# Fitting an antibody to a spider DUF7041 protein

An arginine on a loop near the start of the target's chain stands out at this binding site, which also takes in neighbouring helices with a stretch of hydrophobic side chains. The target is a DUF7041 domain-containing protein from the spider group Entelegynae, and its sequence here may cover just one domain.

Target sequence: MTQSVEDISFVSRVVVKIPPVWKTNIPPWLKQCETAFSLARITNDETKFSHLIANIDSETLEHVSDIILNLPVTDKYLTLKNRLTSEFQDTETQQIKKTTV

The binder is an antibody Fv, the paired variable domains of a heavy and a light chain.

Starting design: VH: EVQLQESGPGLVQPSQSLSITCTVSGFLSFIAATHWVRQSPGKGLEWLGVIDLFGKTYYNAAFISRLSISKDNSKSQVFFKMNSLQTNDTAIYFCVRDKFKTFGMEYWGQGTLVTVSA VL: DVLMTQTPLSLPVSLGDQASISCRSSQTLVSSYGNIFLEWYLQKPGQSPKLLIYKAGERASGVPDRFSGSGSGTDFTLKISRVEAADLGVYYCFQDLYSSLTFGGGTKLEIK

Here is the predicted structure of the unmutated complex.
């Protein structure tokens, strides 16, 4: 007896097209990812987390490796999103603030 | 580059348990699902089960009563245990990495031969 | 389980021939989102299997364009336009839409 797709949630079986990460422009890139999730009707926390992880490069992943090695119990996607946003903010804007004191 | 290496006992007596360790190397090796597949002359390739990034397991229905897959992310190891072996469980056992996004089973270990004989 | 039936079991060819291998599944391999969960693997003698085709028709990295996959639903075909010595071995189809995931019985591509 074969199990139906409805009875098994294979996170890796949901296909969505996520653009390659924009390391200098993370917030708009995340908006594109979230639009893609919405169009594909993806709402599951772990599914969104997995797709994001699969589509960022090794340099970016190093900055979130502690999250991946010690996964939070809940809100895995939000945790990752907040880390990416805070660590990869526009460096030019931050350099301007430092310079104008 | 991703590499997988199986380490198993080689010879097992009937009714005993089989334990195989898969050591996975490569950057962020723990972010993908790890499958177990075996190959025997009588049945060809058989998928046995998978463990995903989150530790969730899915087993072939024919093996679910005697199969357990677990992992240790800090050691980059995946563990395979199968109970109550019989002579027809003689096979080459592979650990196999897929990428999350269904690019198929992309990286295969070399395989380890397990012979079940009195 | 989803049954995967490959034909032929053995396919003798001469180098340079076209080859065609069939795989039939007992259930549709098209998901509700329209994606196809059918893959082809080649196992050369003494080696582990290697992914050739995913999503029924997409070539894996480094796979030459003389390999092409086609089909949808339950009927799938792998074609090799000009067989080379490096193409000899056993070809397996594989479905990964339904658990338990299942392989076909294999097709041995060999010299006449």
């Amino acid at each position: 007896m074969t199990q139906s797709v409805e009875d098994i949630s294979f996170v890796s079986r949901v296909v969505v097209k996520i653009p390659p990460v924009w390391k200098t422009n993370i917030p708009p890139w995340l908006k594109q990812c979230e639009t893609a999730f919405s169009l594909a009707r993806i709402t599951n926390d772990e599914t969104k987390f997995s797709h994001l992880i699969a589509n960022i490069d090794s340099e970016t992943l190093e900055h979130v490796s502690d999250i991946i090695l010690n996964l939070p119990v809940t809100d895995k996607y939000l945790t990752l999103k907040n880390r990416l946003t805070s660590e990869f903010q526009d460096t030019e804007t931050q350099q301007i603030k430092k310079t104008t004191v | 580059e991703v590499q997988l290496q199986e380490s198993g006992p080689g010879l097992v007596q009937p009714s005993q348990s089989l334990s195989i360790t898969c050591t996975v190397s490569g950057f962020l090796s723990f972010i993908a699902a790890t499958h177990w597949v075996r190959q025997s002359p009588g049945k060809g390739l058989e998928w046995l089960g998978v463990i995903d990034l989150f530790g969730k397991t899915y087993y072939n229905a024919a093996f679910i009563s005697r199969l357990s897959i677990s992992k240790d992310n800090s050691k980059s190891q995946v563990f395979f245990k199968m109970n109550s072996l019989q002579t027809n469980d003689t096979a080459i056992y592979f650990c196999v990495r897929d990428k999350f996004k269904t690019f198929g089973m992309e990286y295969w270990g070399q395989g380890t031969l397990v012979t079940v004989s009195a | 389980d989803v049954l995967m039936t490959q034909t032929p079991l053995s396919l003798p060819v001469s180098l340079g021939d076209q080859a065609s291998i069939s795989c039939r599944s007992s259930q549709t391999l098209v998901s509700s989102y329209g994606n196809i969960f059918l893959e082809w693997y080649l196992q050369k003698p003494g080696q582990s299997p290697k992914l050739l085709i995913y999503k029924a028709g997409e070539r894996a990295s480094g796979v030459p364009d003389r390999f092409s996959g086609s089909g949808s639903g339950t009927d799938f075909t792998l074609k090799i336009s000009r067989v080379e010595a490096a193409d000899l071995g056993v070809y397996y189809c594989f479905q990964d839409l339904y658990s338990s995931l299942t392989f076909g019985g294999g097709t041995k591509l060999e010299i006449k």

Every structure and change in binding described here is a computational prediction, not an experimental observation. Numbering runs sequentially along each chain, without a standard antibody scheme. Each candidate applies script-chosen substitutions to the best design so far.

1. Heavy-chain F54R replaces a CDR-H2 phenylalanine that rests against target E46, F49, L71 and K76. The candidate scores below the starting design and is dropped. The model cannot place it confidently on the target. Arginine could in principle pair with target E46, but a flexible, charged side chain is probably a poor substitute for a ring beside target F49 and L71.

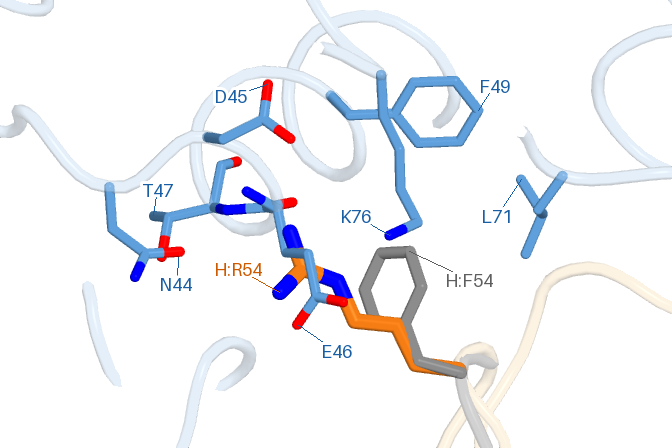
Heavy-chain F54R laid onto the earlier pose near target E46, F49, L71 and K76, with the old side chain gray, the new one orange and the target blue. In every panel, a dashed line is a polar contact in that particular model; the text goes by what most predictions agree on, which may be fewer bonds.

2. Heavy-chain A33P/F100R comes with light-chain D96S. Heavy-chain A33 has no steady contact, while F100, in CDR-H3, lies against target S12, S50 and A54. Light-chain D96 touches target R13 and makes a backbone hydrogen bond to it. The combination is predicted to be beneficial and becomes the best design so far. Heavy-chain R100 hydrogen-bonds to the backbone of target I53 and I56, and heavy-chain L28 gains target S65. The proline has no steady partner, and the serine only grazes target V5 and R13. Arginine's ability to donate hydrogen bonds is a plausible explanation, though no substitution is tested alone.

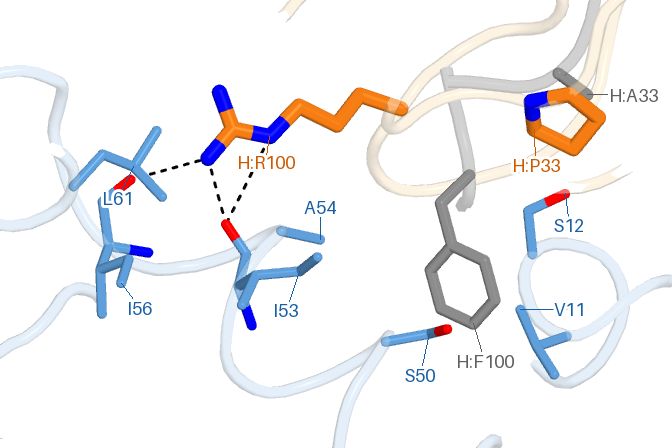
Heavy-chain A33P/F100R with target V11, S12, I53, A54 and I56.

3. Heavy-chain F30Y joins light-chain Y33F/L97R. Heavy-chain F30 sits on target I68 and L69, light-chain Y33 meets target E6, and light-chain L97 bonds backbone to backbone with target V5. This is a poorer predicted binder and is set aside. The new tyrosine keeps the same partners, and the arginine keeps the backbone bond while leaning on target V5. However, light-chain F33 hardly reaches target E6, and heavy-chain L53 loses target L71. Either loosened contact might contribute.

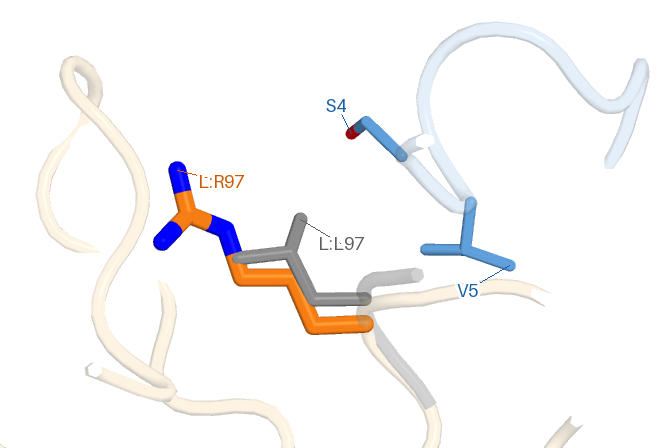
Light-chain L97R beside target S4 and V5.

4. Heavy-chain D52E/F103G lengthens a CDR-H2 aspartate that skims target S9 and removes a CDR-H3 ring lying against target R13. The candidate scores far below the best design so far. No reliable pose emerges. Aromatic rings pair well with arginine, and glycine offers no such surface while making a loop more flexible, so that loss is a reasonable suspect. The glutamate may also play a part.

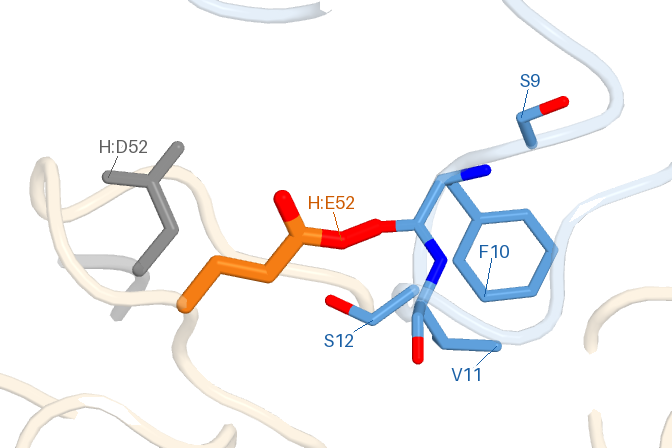
Heavy-chain D52E near target S9, F10, V11 and S12.

5. Heavy-chain K56R alters a CDR-H2 lysine salt-bridged to target E46, and light-chain Y33N replaces the ring against target E6. Together they are predicted to be deleterious. The arginine retains the bridge and adds target F10, while the asparagine contacts target V15. Elsewhere, light-chain Q27, L97 and Y98 lose their interactions with target T2, V5 and S4, respectively. A looser hold on the target's N-terminus may outweigh the local gain.

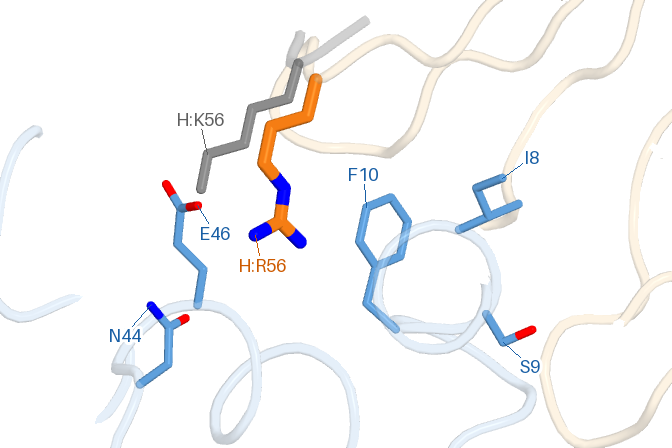
Heavy-chain K56R with target I8, F10, N44 and E46.

6. Heavy-chain F30E/D98G changes the CDR-H1 ring on target I68 and L69, along with the CDR-H3 aspartate that forms a salt bridge with target R13. The result is a much poorer predicted binder, with no dependable placement. Both substitutions look costly: one brings a charge to a hydrophobic patch, and the other takes a countercharge away from the target's arginine. Their effects cannot be separated.

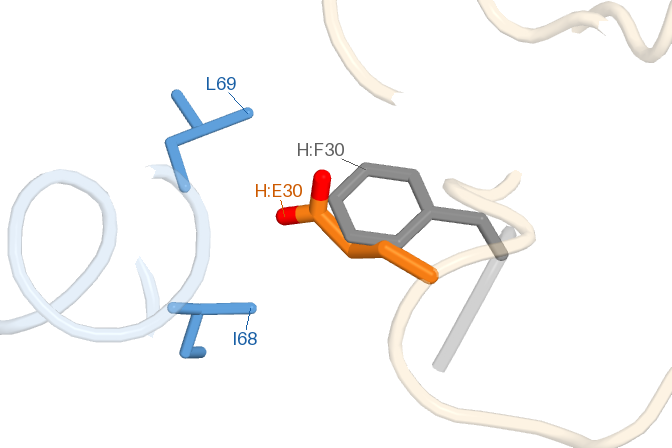
Heavy-chain F30E laid onto the earlier pose beside target I68 and L69.

7. Heavy-chain Y58W/K99N enlarges a CDR-H2 ring that contacts target I8 and replaces a CDR-H3 lysine that brushes target S12. The pair is predicted to be roughly neutral and is not carried forward. Tryptophan keeps target I8 and reaches Q3, while asparagine finds no steady partner. Light-chain Q27 and Y98 let go of target T2 and S4, so gains and losses may cancel.

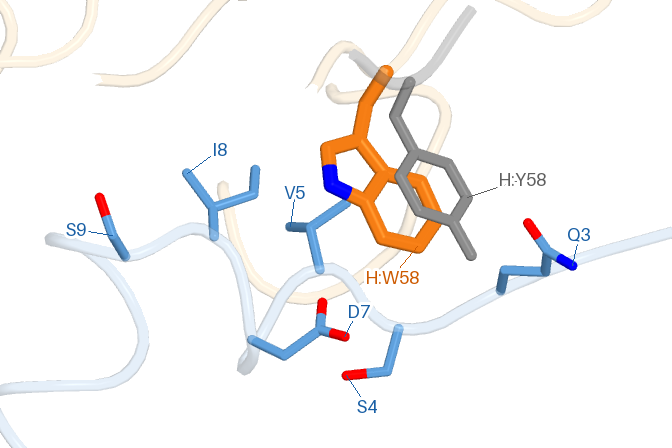
Heavy-chain Y58W near target Q3, S4, V5 and I8.

8. Heavy-chain I31D acts alone on a CDR-H1 isoleucine nestled among target I53, L61 and I68. It is predicted to be strongly deleterious, and the model settles on no convincing complex. The likely reason is that aspartate must shed its surrounding water to enter this hydrophobic patch, where those side chains offer no polar partner in return.

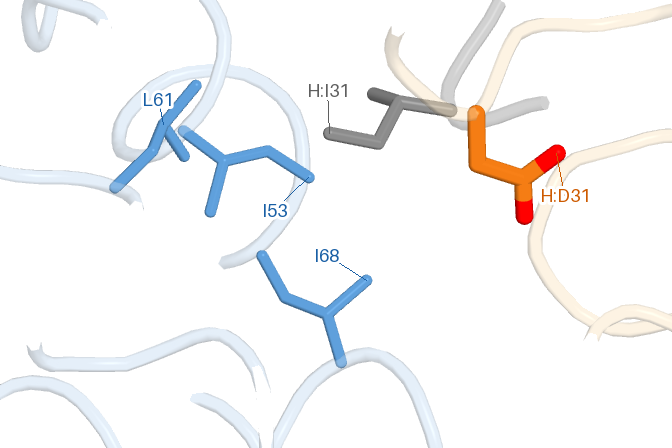
Heavy-chain I31D laid onto the earlier pose among target I53, L61 and I68.

9. Heavy-chain D98Y/T102N replaces the aspartate paired with target R13 and a nearby threonine in light contact with target S12. This candidate scores far below the best design so far, and its position on the target is uncertain. As in candidate 6, the acid at heavy-chain position 98 is gone. That suggests the salt bridge matters, although each case includes another substitution.

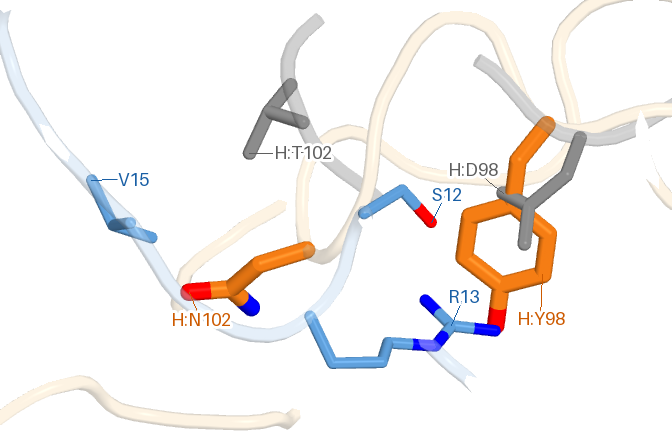
Heavy-chain D98Y/T102N laid onto the earlier pose by target S12, R13 and V15.

10. Heavy-chain F54W puts a larger aromatic in place of the ring against target E46, F49, L71 and K76. It makes a much poorer predicted binder. There is no trustworthy pose from which to read new contacts. With arginine also disfavored here, the site seems to suit the size and nonpolar character of phenylalanine, and aromaticity alone is not enough.

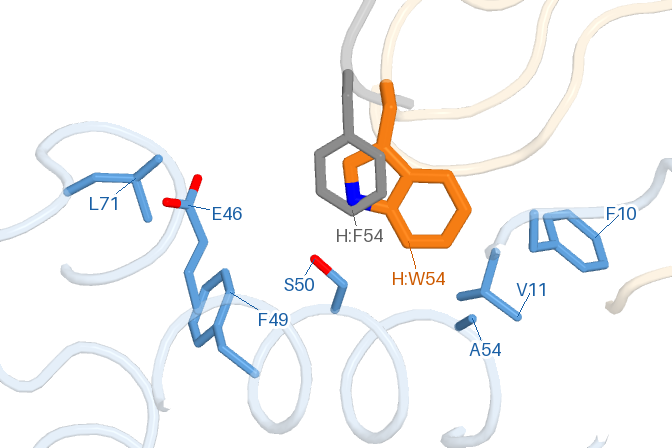
Heavy-chain F54W with target F10, E46, F49 and L71.

11. Light-chain S99M/L101F changes CDR-L3, where the serine makes a backbone-to-backbone hydrogen bond with target Q3 and the leucine only just reaches target V5. The candidate scores above the best design so far and takes its place. Methionine preserves the bond and adds packing against target I8 and F10, while phenylalanine settles onto V5. Heavy-chain P33 now meets target V11 and S12, and heavy-chain D98 hydrogen-bonds to that serine, though light-chain Q27 loses its bond to target T2. The larger nonpolar side chains probably fill space along the target's N-terminal segment.

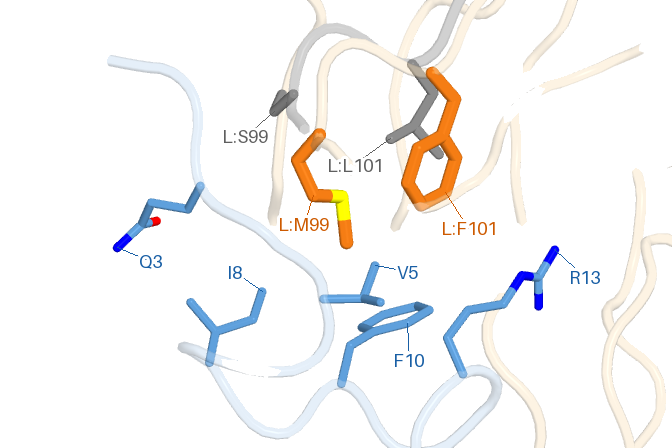
Light-chain S99M/L101F with target Q3, V5, I8 and F10.

12. Heavy-chain Y58H changes the ring now touching target I8 and F10, and light-chain S32E changes a serine at the edge of target E6. The pair is predicted to be deleterious. Both new residues keep the old contacts. Heavy-chain K56 gains a salt bridge to target E46 and light-chain N35 reaches target V15, but heavy-chain D98 loses target S12 and light-chain S96 no longer rests on target R13. Those losses, a smaller and more polar ring, or repulsion between glutamates could each be responsible.

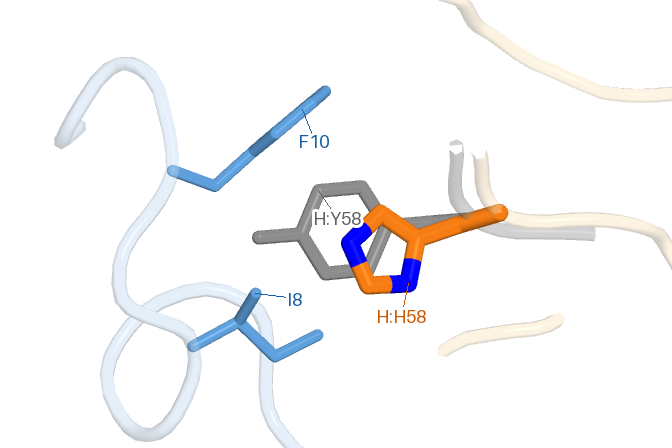
Heavy-chain Y58H beside target I8 and F10.

13. Heavy-chain I31V/K101Q trims the isoleucine among target I53, L61 and I68 and replaces a lysine that grazes target A54 and N55. The candidate scores below the best design so far. Glutamine packs against both of those neighbours and hydrogen-bonds to the backbone of target A54, and some contacts appear elsewhere. Yet valine falls short of target L61, and heavy-chain P33 loses target V11. Less complete hydrophobic packing may cost more than the additions return.

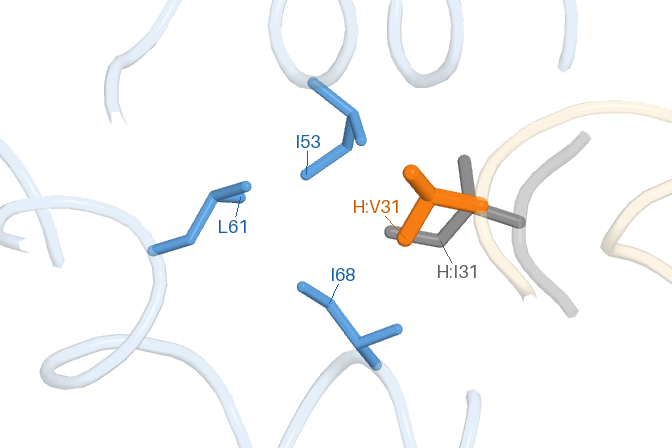
Heavy-chain I31V among target I53, L61 and I68.

14. Heavy-chain R100Y replaces the arginine that touches target A54 and hydrogen-bonds to the backbone of target I53 and I56. It yields a better predicted binder and is carried forward. Tyrosine retains all these interactions and adds contact with target L61. It appears to combine useful features of the earlier occupants: a ring for packing, like phenylalanine, and a hydrogen-bonding tip, like arginine.

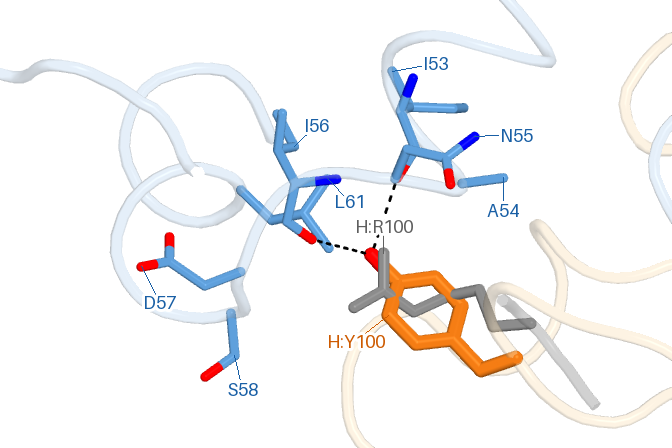
Heavy-chain R100Y with target I53, A54, I56 and L61.

15. Heavy-chain L28R/I31V/P33I reworks CDR-H1. The leucine lies on target S65 and I68, the isoleucine on target I53, L61 and I68, and the proline on target F10, V11 and S12. The set is predicted to be strongly deleterious. Arginine now bonds to the backbone of target I53, A54 and I56, while valine keeps only target I53 and the new isoleucine only target F10. Heavy-chain Y100 loses its bond to target I53, and heavy-chain L53 and K101 also lose packing. The loop seems to give up hydrophobic coverage while competing with CDR-H3 for the same backbone.

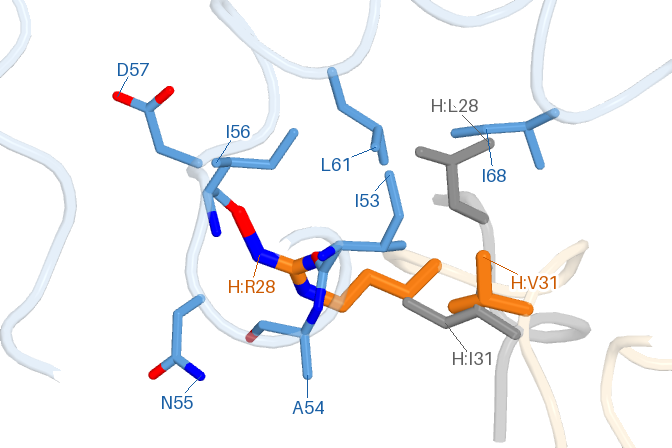
Heavy-chain L28R/I31V near target I53, A54, I56, L61 and I68, with the old binder laid onto the new pose.

16. Heavy-chain F30Y, part of candidate 3, now appears alone, adding a hydroxyl to the ring on target I68 and L69. It scores below the best design so far. The ring keeps its partners and heavy-chain K56 gains a salt bridge to target E46, but heavy-chain Y100 loses its bond to target I53 and heavy-chain K101 leaves target A54. The local contacts do not explain the result, though a hydroxyl may sit poorly on this nonpolar surface.

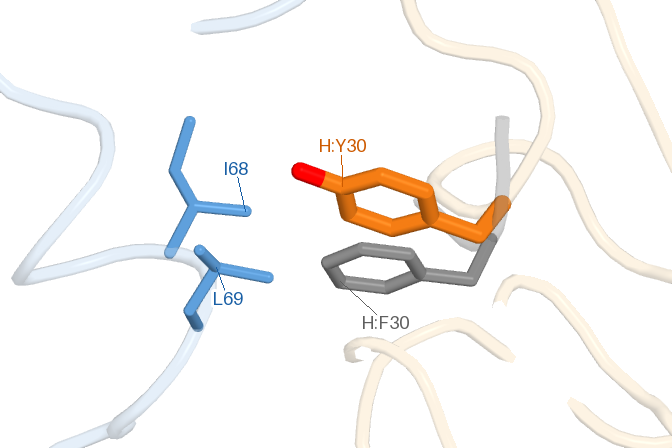
Heavy-chain F30Y beside target I68 and L69.

17. Heavy-chain Y100R accompanies light-chain S31E/Y33F. Heavy-chain Y100 bonds to the target backbone and touches target A54 and L61. Light-chain S31 hydrogen-bonds to target E6, and light-chain Y33 rests on target E6 and R41, hydrogen-bonding to the latter. The candidate is a far poorer predicted binder. Arginine keeps the backbone bonds and adds one to target R13, but misses target L61. Both new light-chain residues leave their old partners for the vicinity of target V15, and heavy-chain P33 and D98 lose target S12. Reversing candidate 14 probably explains part of the drop, and lost light-chain hydrogen bonds and an acid introduced near target E6 may add to it.

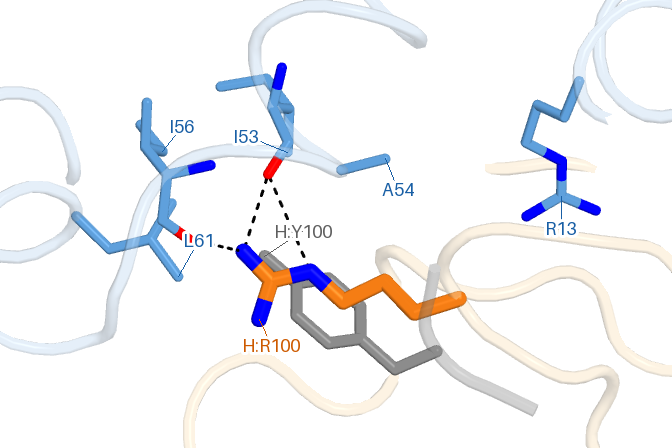
Heavy-chain Y100R with target R13, I53, A54, I56 and L61.

The best design overall is candidate 14, which carries heavy-chain A33P/F100Y and light-chain D96S/S99M/L101F. It is a far better predicted binder than the starting design, and the model has moderate confidence in its interface.

Final design: VH: EVQLQESGPGLVQPSQSLSITCTVSGFLSFIAPTHWVRQSPGKGLEWLGVIDLFGKTYYNAAFISRLSISKDNSKSQVFFKMNSLQTNDTAIYFCVRDKYKTFGMEYWGQGTLVTVSA VL: DVLMTQTPLSLPVSLGDQASISCRSSQTLVSSYGNIFLEWYLQKPGQSPKLLIYKAGERASGVPDRFSGSGSGTDFTLKISRVEAADLGVYYCFQSLYMSFTFGGGTKLEIK

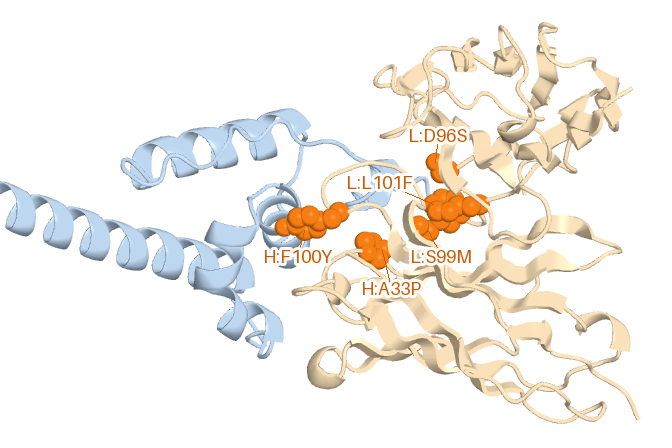
The whole final complex, with the target pale blue, the binder pale orange and side chains that differ from the start as orange spheres.

On the target's helices, the predictions favor closely fitted nonpolar side chains: heavy-chain F30 on target I68 and L69, heavy-chain I31 among target I53, L61 and I68, and heavy-chain F54 by target F49 and L71. At heavy-chain position 100 they prefer tyrosine to arginine, apparently because it adds packing while still bonding to the target backbone.

Along the target's N-terminal segment, they favor light-chain M99 and F101 as a pair, covering target V5, I8 and F10 beside the backbone bonds of CDR-L3. Target R13 appears to want acidic and aromatic neighbours, supplied by heavy-chain D98 and F103 and light-chain E39 and F37. Target E6 is met by neutral hydrogen-bond donors, light-chain S31 and N35. The readings for target R13 and E6 rest on modelled contacts and combined substitutions, so they are less certain.

The predictions argue against putting charge into the hydrophobic patches or removing the partners of target R13. They also urge care with conservative-looking substitutions, since heavy-chain F30Y and F54W are each predicted to be deleterious on their own.